# Side-chain changes in a minibinder designed against TsaE

The target is the tRNA threonylcarbamoyladenosine biosynthesis protein TsaE from Alphaproteobacteria.

Target sequence: MTTNLPLPFCHDLADEAATIAFGRGIAALLRPGDVVALWGDLGAGKSCLARAIIMARKPEENEAPSPTFTLVQTYGDIWHFDLYRIREADEIYELGWDEAREDGILLIEWPDRLGTLLPENRLDITLTFPSPDRPDRRMICLTASPAWLDRWSAFRALVP

Starting binder sequence: MSEENFSEEEFEELIEKAKEDAVEYYKPQKEQIENGELSDLDYFGLMIAFVNWIGPKYREIFKQLSFEEKVELMKEVVKELLSQ

Modelled complex:
């Protein structure tokens, strides 16, 4: 028996405006209960992408800074976690993890800090620098668990 | 910031172990991969998915590889996967 998974795909993002536009496309495809893990080094654009997603779904929000010191910020049903400073994965429960997991759309920066608490059913988005000579450009890569298969063609269609 | 002080032999051993782990990781998707027409970006994406899944064990080694080297490494993984 074969197990079908959404095959990963990547796209070259020319600049910050392209990252924002891609984030708006992602936002339109998210559903309650989704977990989105944002991977990448410092400065790779994770916060920019998270902001774009939040503002697309909550147009009344003029700002959506990463909650670097508070670790979590909510925008209606969206839970934006920035786990860079989390001391232990179990601290996530003090940040409303159980409530977030019921109905929330979770955007998680620094997801490796959760270890085994990171949900297996998730969308992984990775931002990398394709070249040191082109500092404004990014490579965005999407991977996901099998539950995302029914939406995967729509996600791939975000790439021209 | 720590420095990576791998000898060439140590680095190559870790790369070979990573390739073995990647083959095992993608075994359940063998038919899906075989039926796909994969571009270089698709191979890069497969590498990224593997590194994110297995965790930081390999992340530091993979930072030392160029885009092209990651693509070629993943092509080797897929070649081995499909030979089984």
């Amino acid at each position: 028996m074969t197990t079908n998974l959404p095959l990963p795909f990547c796209h070259d993002l020319a600049d910050e405006a392209a990252t924002i536009a891609f984030g708006r496309g992602i936002a339109a495809l998210l559903r309650p209960g989704d977990v989105v893990a944002l991977w990448g080094d410092l400065g790779a654009g994770k916060s920019c992408l998270a902001r774009a997603i939040i503002m697309a779904r909550k147009p009344e929000e003029n700002e959506a800074p990463s909650p670097t010191f508070t670790l979590v910020q909510t925008y209606g049903d969206i839970w934006h976690f920035d786990l860079y400073r989390i001391r232990e994965a179990d601290e996530i429960y003090e940040l409303g993890w159980d409530e977030a997991r019921e109905d929330g759309i979770l955007l998680i920066e620094w997801p490796d800090r959760l270890g085994t608490l990171l949900p297996e059913n998730r969308l992984d988005i990775t931002l990398t620098f394709p070249s040191p000579d082109r500092p404004d450009r990014r490579m965005i890569c999407l991977t996901a668990s099998p539950a995302w298969l029914d939406r995967w063609s729509a996600f791939r269609a975000l790439v021209p | 910031m720590s420095e990576e002080n791998f000898s060439e032999e140590e680095f190559e051993e870790l790369i070979e172990k990573a390739k073995e782990d990647a083959v095992e990781y993608y075994k359940p998707q063998k038919e899906q991969i075989e039926n796909g027409e994969l571009s270089d970006l698709d191979y890069f994406g497969l590498m990224i998915a593997f590194v994110n899944w297995i965790g930081p064990k390999y992340r530091e080694i993979f930072k030392q590889l160029s885009f092209e080297e990651k693509v070629e490494l993943m092509k080797e993984v897929v070649k081995e996967l499909l030979s089984q």

All structures and binding outcomes described here are computed predictions, not measurements.

## Contacts of binder helices 2 to 4

The first step applies Pro28Glu/Leu41Phe to the starting design, the initial reference, and predicted affinity falls. In the reference, binder Leu41 in helix 3 rests on target Cys10 and Met139, while Pro28, in a loop, grazes target Thr3. The variant cannot be placed reliably on the target. A phenyl ring may fit poorly at position 41, but the two effects cannot be separated.

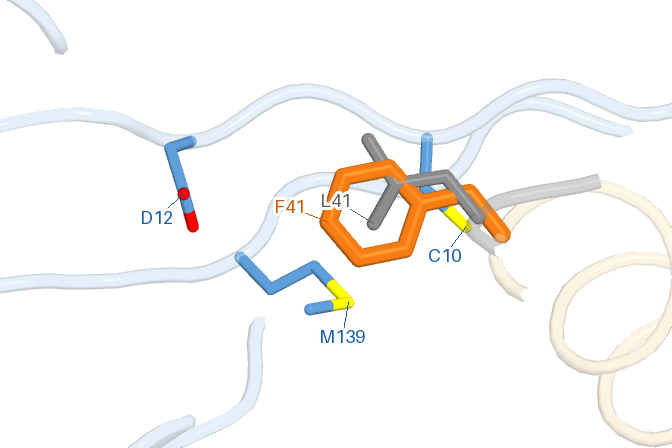
Leu41Phe beside target Cys10, Asp12 and Met139, with the old side chain gray, the new one orange and target residues blue. The close-ups each come from a single predicted structure, whose polar contacts are dashed; the description keeps to bonds found in a majority of the models.

Ile33Asn/Lys63Leu comes out behind in the prediction. Binder Ile33 in helix 2 lightly touches target Leu7, and Lys63 in helix 4 forms a salt bridge with target Asp41. Leucine cannot keep that bridge, and asparagine is a polar partner for a nonpolar residue. Either may contribute, though the variant has no dependable bound structure to inspect.

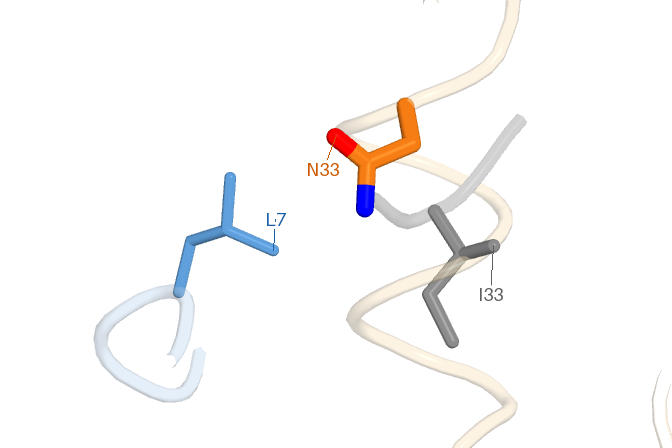
Ile33Asn beside target Leu7.

Leu46Ile/Ala49Ser gives a predicted loss. These helix 3 residues originally lie against target Pro8 and Thr143, respectively, and with the changes the binding mode becomes uncertain. Both changes are modest, which suggests that at least one site is sensitive to shape or polarity.

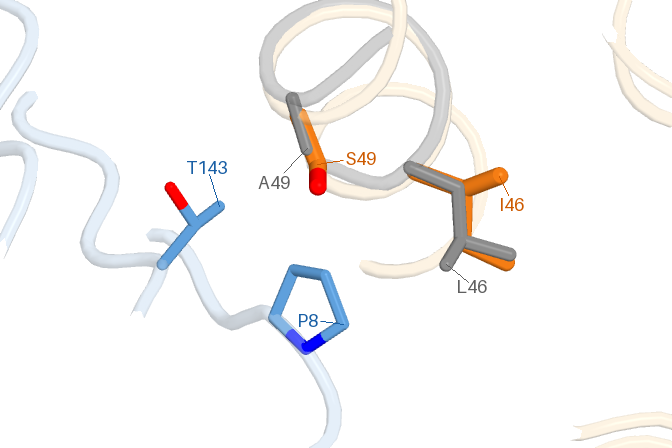
Leu46Ile/Ala49Ser with target Pro8 and Thr143.

Gln32Thr is predicted to destabilize the complex. From helix 2, binder Gln32 hydrogen-bonds to the backbone of target Leu5 and lies along target Leu5 and Leu7. Threonine is probably too short to do the same, although no reliable placement emerges to show it.

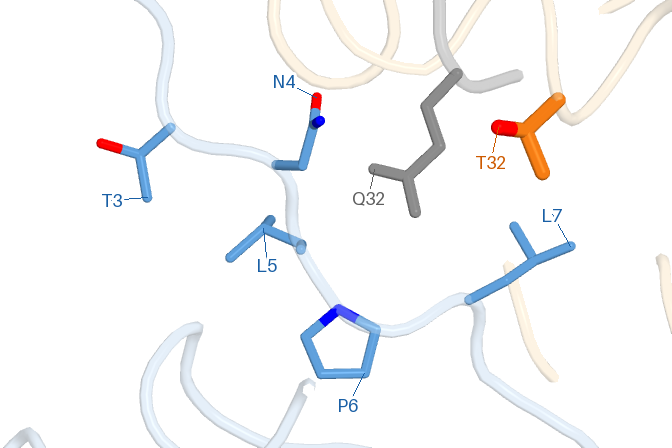
Gln32Thr beside the target segment from Thr3 to Leu7.

With Leu38Met/Asp42Thr, predicted affinity is essentially unchanged, and the starting design remains the reference. Binder loop position 38 makes no lasting target contact with either side chain. Thr42 gives up the marginal contacts of Asp42 with target Pro8 and Arg156, and binder Ile48 loses touch with target Cys141, so these contacts appear to matter little.

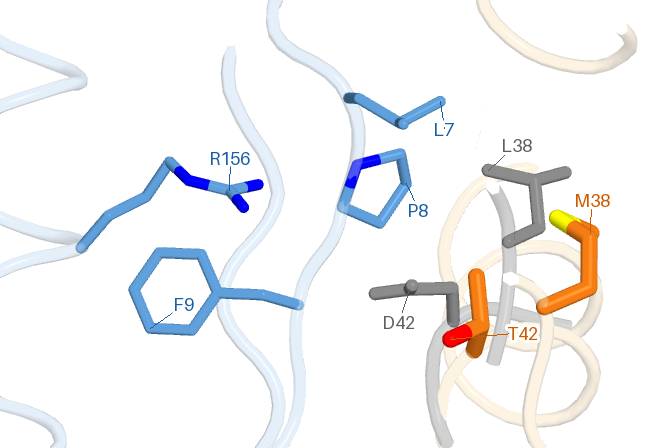
Leu38Met/Asp42Thr with target Leu7, Pro8, Phe9 and Arg156.

## Around the target's N-terminal loop

Ser2Phe/Gly36Ala comes out ahead in the prediction and becomes the reference. Both positions lie in binder loops. Residue 2 has no persistent target contact before or after, whereas Ala36 gains a light touch on target Leu7. Alanine may also stiffen its loop, but such sparse contacts do not fully explain the gain.

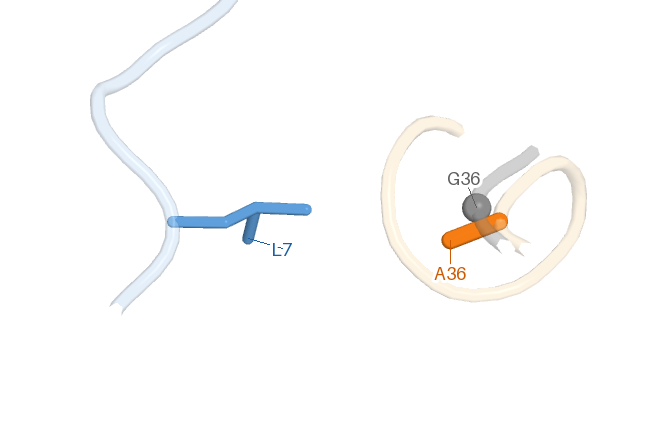
Gly36Ala beside target Leu7.

Leu46Trp/Arg59Tyr brings a large predicted loss. In the reference, binder Leu46 sits against target Pro8, and Arg59 in helix 4 forms a salt bridge with target Asp112. The variant yields no trustworthy complex. The bulky indole may crowd the proline, the missing charge pair may be costly, or both.

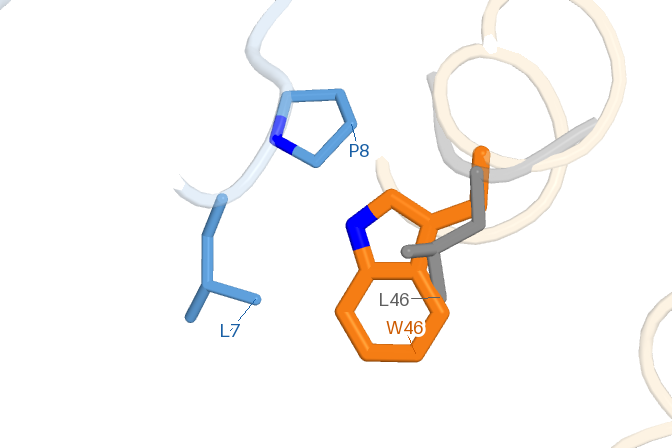
Leu46Trp beside target Leu7 and Pro8.

Gln32Thr is tried again on the current reference, and predicted affinity falls. Here the glutamine contacts target Asn4, Leu5 and Leu7 and hydrogen-bonds to the Leu5 backbone, while threonine only brushes Leu7. Because the change is made alone, it supports the inference that this position needs glutamine's reach and amide group.

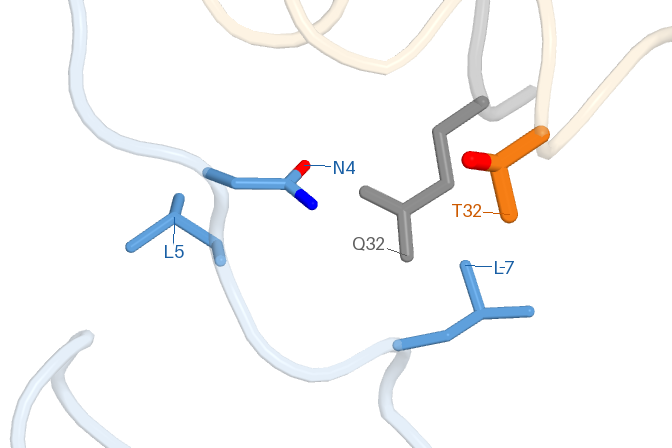
Gln32Thr with target Asn4, Leu5 and Leu7.

## Helix 3 near target Glu120 and Asp12

Trp53Arg is predicted to stabilize the complex and is carried forward. The binder's tryptophan lies against target Glu120, Arg122 and Ser145. Arginine instead forms salt bridges with target Glu120 and Asp124 and hydrogen-bonds to the Glu120 backbone. It also rests against the like-charged target Arg122, but pairing with the acidic residues apparently outweighs that repulsion.

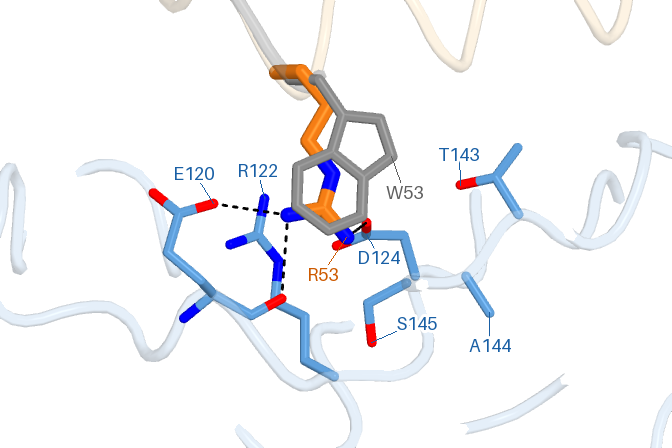
Trp53Arg among target Glu120, Arg122, Asp124 and Ser145.

Gln29Val/Arg53Glu falls behind this new reference in the prediction. Binder Glu53 gains a salt bridge with target Arg122 but loses arginine's bonds to target Glu120 and Asp124. In the binder loop, Val29 still touches target Leu5 but lacks glutamine's hydrogen bond to the backbone of target Thr3. The new charge pair seems insufficient to offset these combined losses.

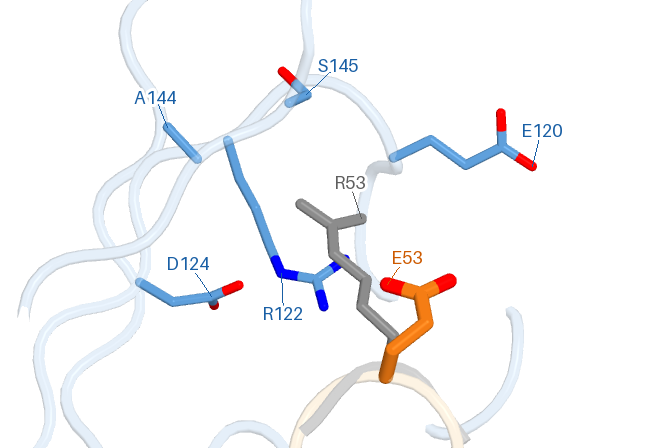
Arg53Glu with target Glu120, Arg122 and Asp124.

With Leu41Lys/Gly45Ala, predicted affinity rises, and both changes enter the reference. Binder Leu41 contacts target Cys10 and Met139; lysine keeps the Met139 contact and adds a salt bridge to target Asp12. Binder Gly45 only skims the surface, whereas Ala45 settles against target Pro8 and Phe9, and alanine generally favors a helix. Either change, or both, could account for the gain.

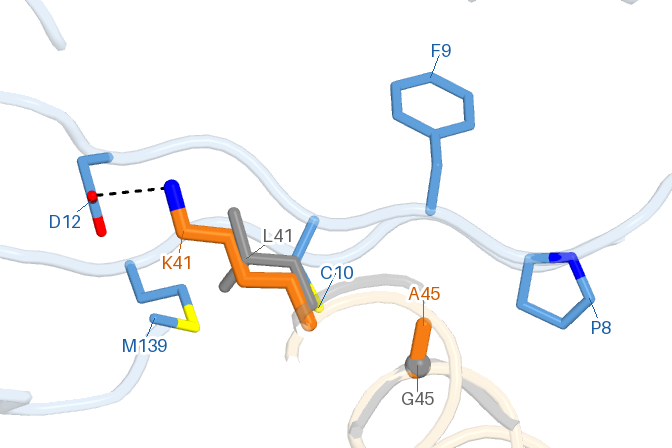
Leu41Lys/Gly45Ala with target Pro8, Phe9, Cys10, Asp12 and Met139.

## Binder positions 51 to 53

Asn52Met/Arg53Asp produces a predicted loss. Binder Met52 retains asparagine's contact with target Trp39 but not its hydrogen bond to target Thr126. Asp53 keeps none of arginine's interactions. A short acidic side chain is probably ill suited to target Glu120 and Asp124, although methionine may share responsibility.

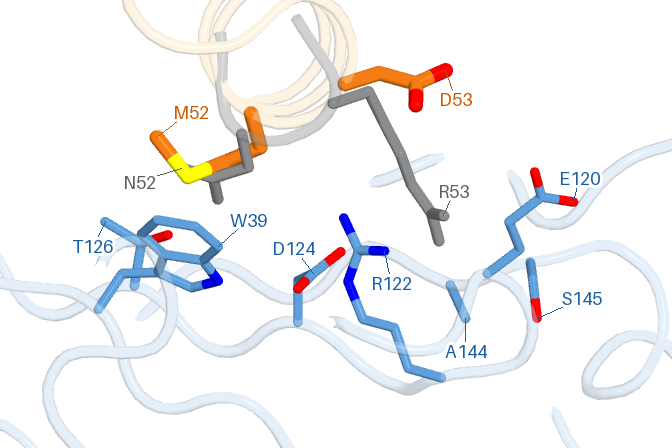
Asn52Met/Arg53Asp with target Trp39, Glu120, Arg122, Asp124 and Thr126.

Phe6Tyr/Arg53His lowers predicted affinity. Binder loop position 6 has no stable target contact in either form. His53 just reaches target Arg122, and binder Gln32 loses its contact with target Asn4. Histidine is shorter than arginine and mostly neutral, so the missing salt bridges are a likely cause.

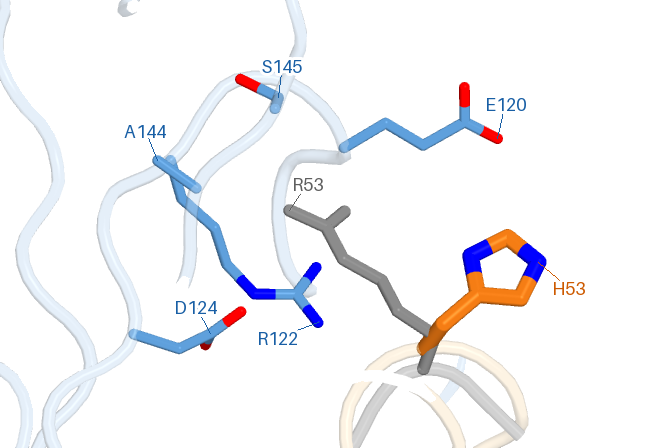
Arg53His with target Glu120, Arg122 and Asp124.

Val51Ala comes out about level in the prediction and is not retained. Although position 51 lies in helix 3, neither side chain engages the target, consistent with the neutral result.

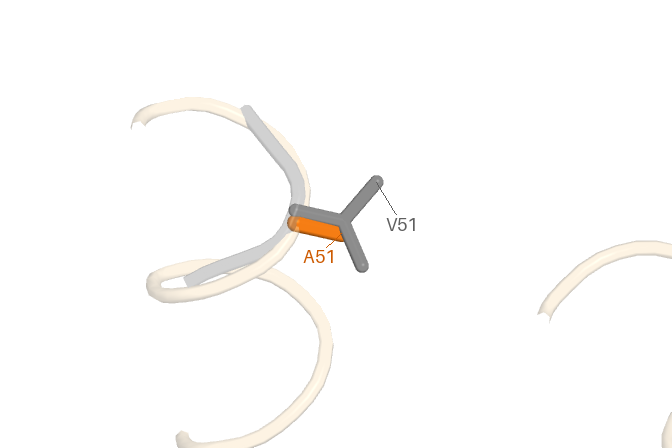
Val51Ala, with no target residue near enough to be drawn.

Ile33Leu/Arg53Leu is predicted to destabilize the complex. Binder residue 33 grazes target Leu7 as before. Leu53 trades arginine's polar bonds for a faint contact with target Arg122, and binder Ile48 parts from target Cys141. The result again suggests that position 53 benefits from a long, positively charged side chain.

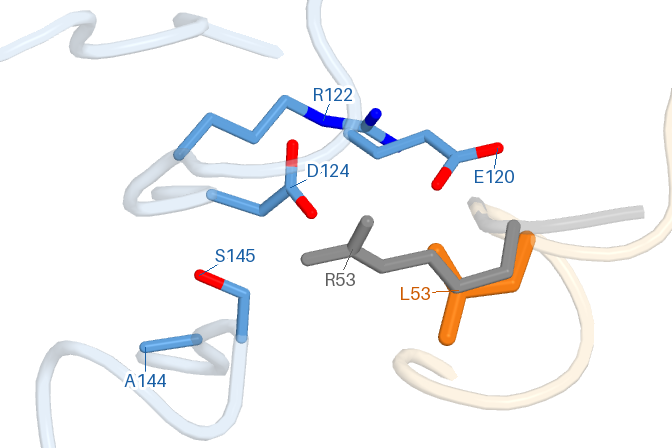
Arg53Leu with target Glu120, Arg122 and Asp124.

## Helix 3 across the target's strands

With Ala45Val/Arg59Ala, predicted affinity falls sharply. In the reference, binder Ala45 fits against target Pro8 and Phe9, while Arg59 touches target Trp39 and pairs with target Asp112. No reliable bound arrangement is found for the variant. Valine may be too large for its site, and alanine cannot form the salt bridge. As with Leu46Trp/Arg59Tyr, added bulk and the removal of Arg59 are confounded.

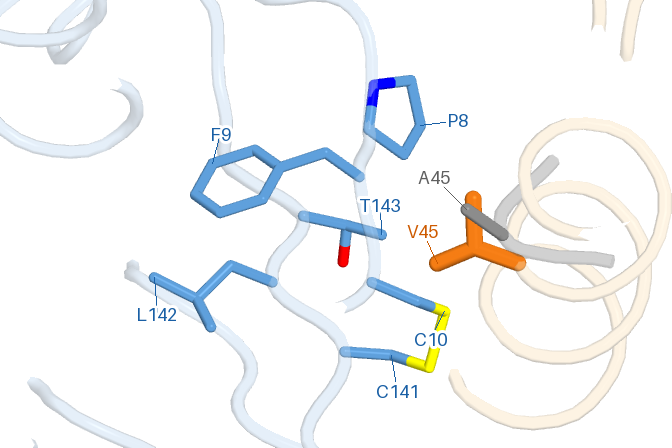
Ala45Val with target Pro8, Phe9, Cys10, Cys141 and Thr143.

Glu31Arg/Ile48Thr leaves predicted affinity about the same, so the reference stands. Binder Arg31 in helix 2 picks up a glancing contact with target Thr2, where glutamate had no steady partner. Thr48 keeps isoleucine's contact with target Thr126 but loses target Cys141, a contact that again looks dispensable.

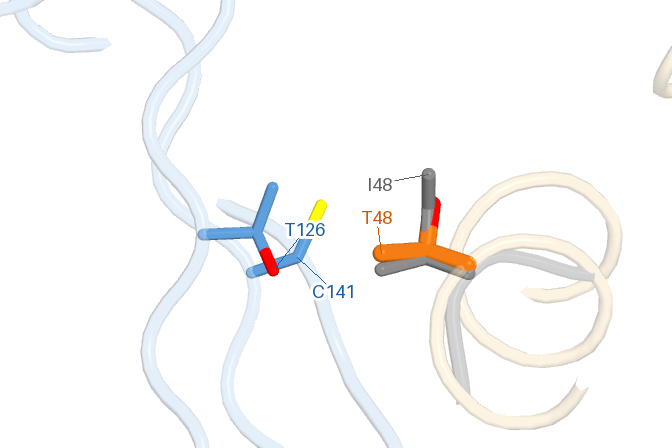
Ile48Thr beside target Thr126 and Cys141.

Met1Ser/Asn52Val yields a predicted gain and becomes the reference. Binder residue 1 makes no sustained target contact in either form. Val52 gives up asparagine's hydrogen bond to target Thr126, stays on target Trp39, and adds contact with target Asp124 and a hydrogen bond from its own backbone to target Arg122. A compact nonpolar side chain may seat the helix better, though this step does not isolate it.

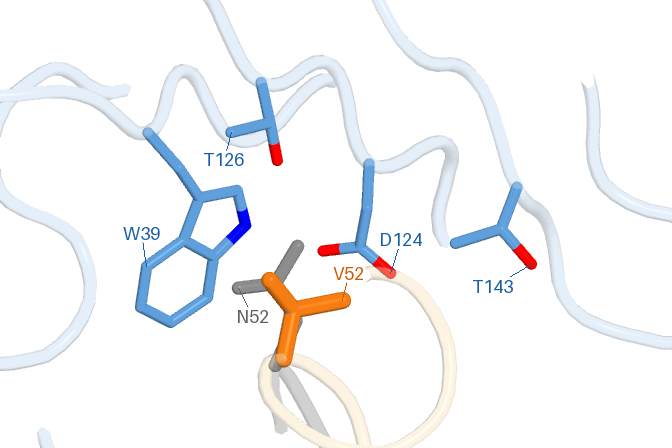
Asn52Val with target Trp39, Asp124, Thr126 and Thr143.

## The interface as a whole

The best design overall carries Met1Ser/Ser2Phe/Gly36Ala/Leu41Lys/Gly45Ala/Asn52Val/Trp53Arg. It comes out far ahead of the starting design in the prediction, and its interface is modelled with confidence.

Final binder sequence: SFEENFSEEEFEELIEKAKEDAVEYYKPQKEQIENAELSDKDYFALMIAFVVRIGPKYREIFKQLSFEEKVELMKEVVKELLSQ

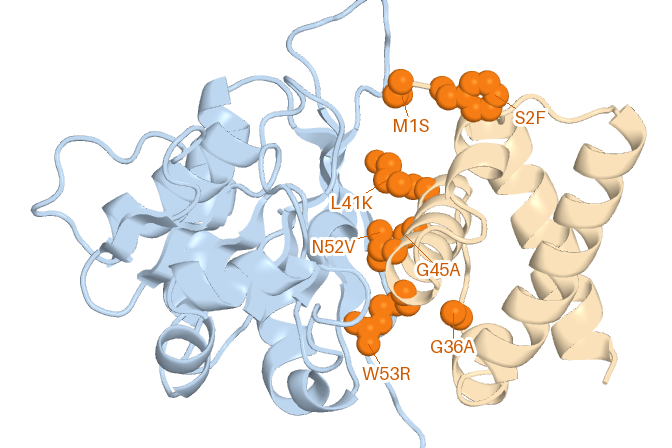
The final complex, with the target pale blue, the binder pale orange and side chains that differ from the start as orange spheres.

The predictions favor a binder whose helix 3 lays a close-fitting nonpolar face across the target's strands and adjoining loop. Binder Phe44 covers target Cys10, Met139 and Cys141; Ala45, Leu46 and Ala49 surround target Pro8; and Val52 meets target Trp39. Binder Phe67 in helix 5 adds contact with target Met139, while position 48 appears to accept isoleucine or threonine against target Thr126.

Around that face, the predictions favor long, positively charged binder side chains opposite target acids: Lys41 with Asp12, Arg53 with Asp124 and the Glu120 backbone, and Arg59 with Asp112. Of these, only Arg53 is supported by a change made alone. Binder Gln29 and Gln32 supply hydrogen bonds to the backbone of the target's N-terminal loop.

The predictions argue against shortening binder Gln32 to threonine and, from paired changes, against replacing Arg53 with an acidic residue, histidine or leucine. The largest predicted losses combine a side chain bulkier than Ala45 or Leu46 with removal of Arg59, so both are best avoided, even though their separate costs are unknown.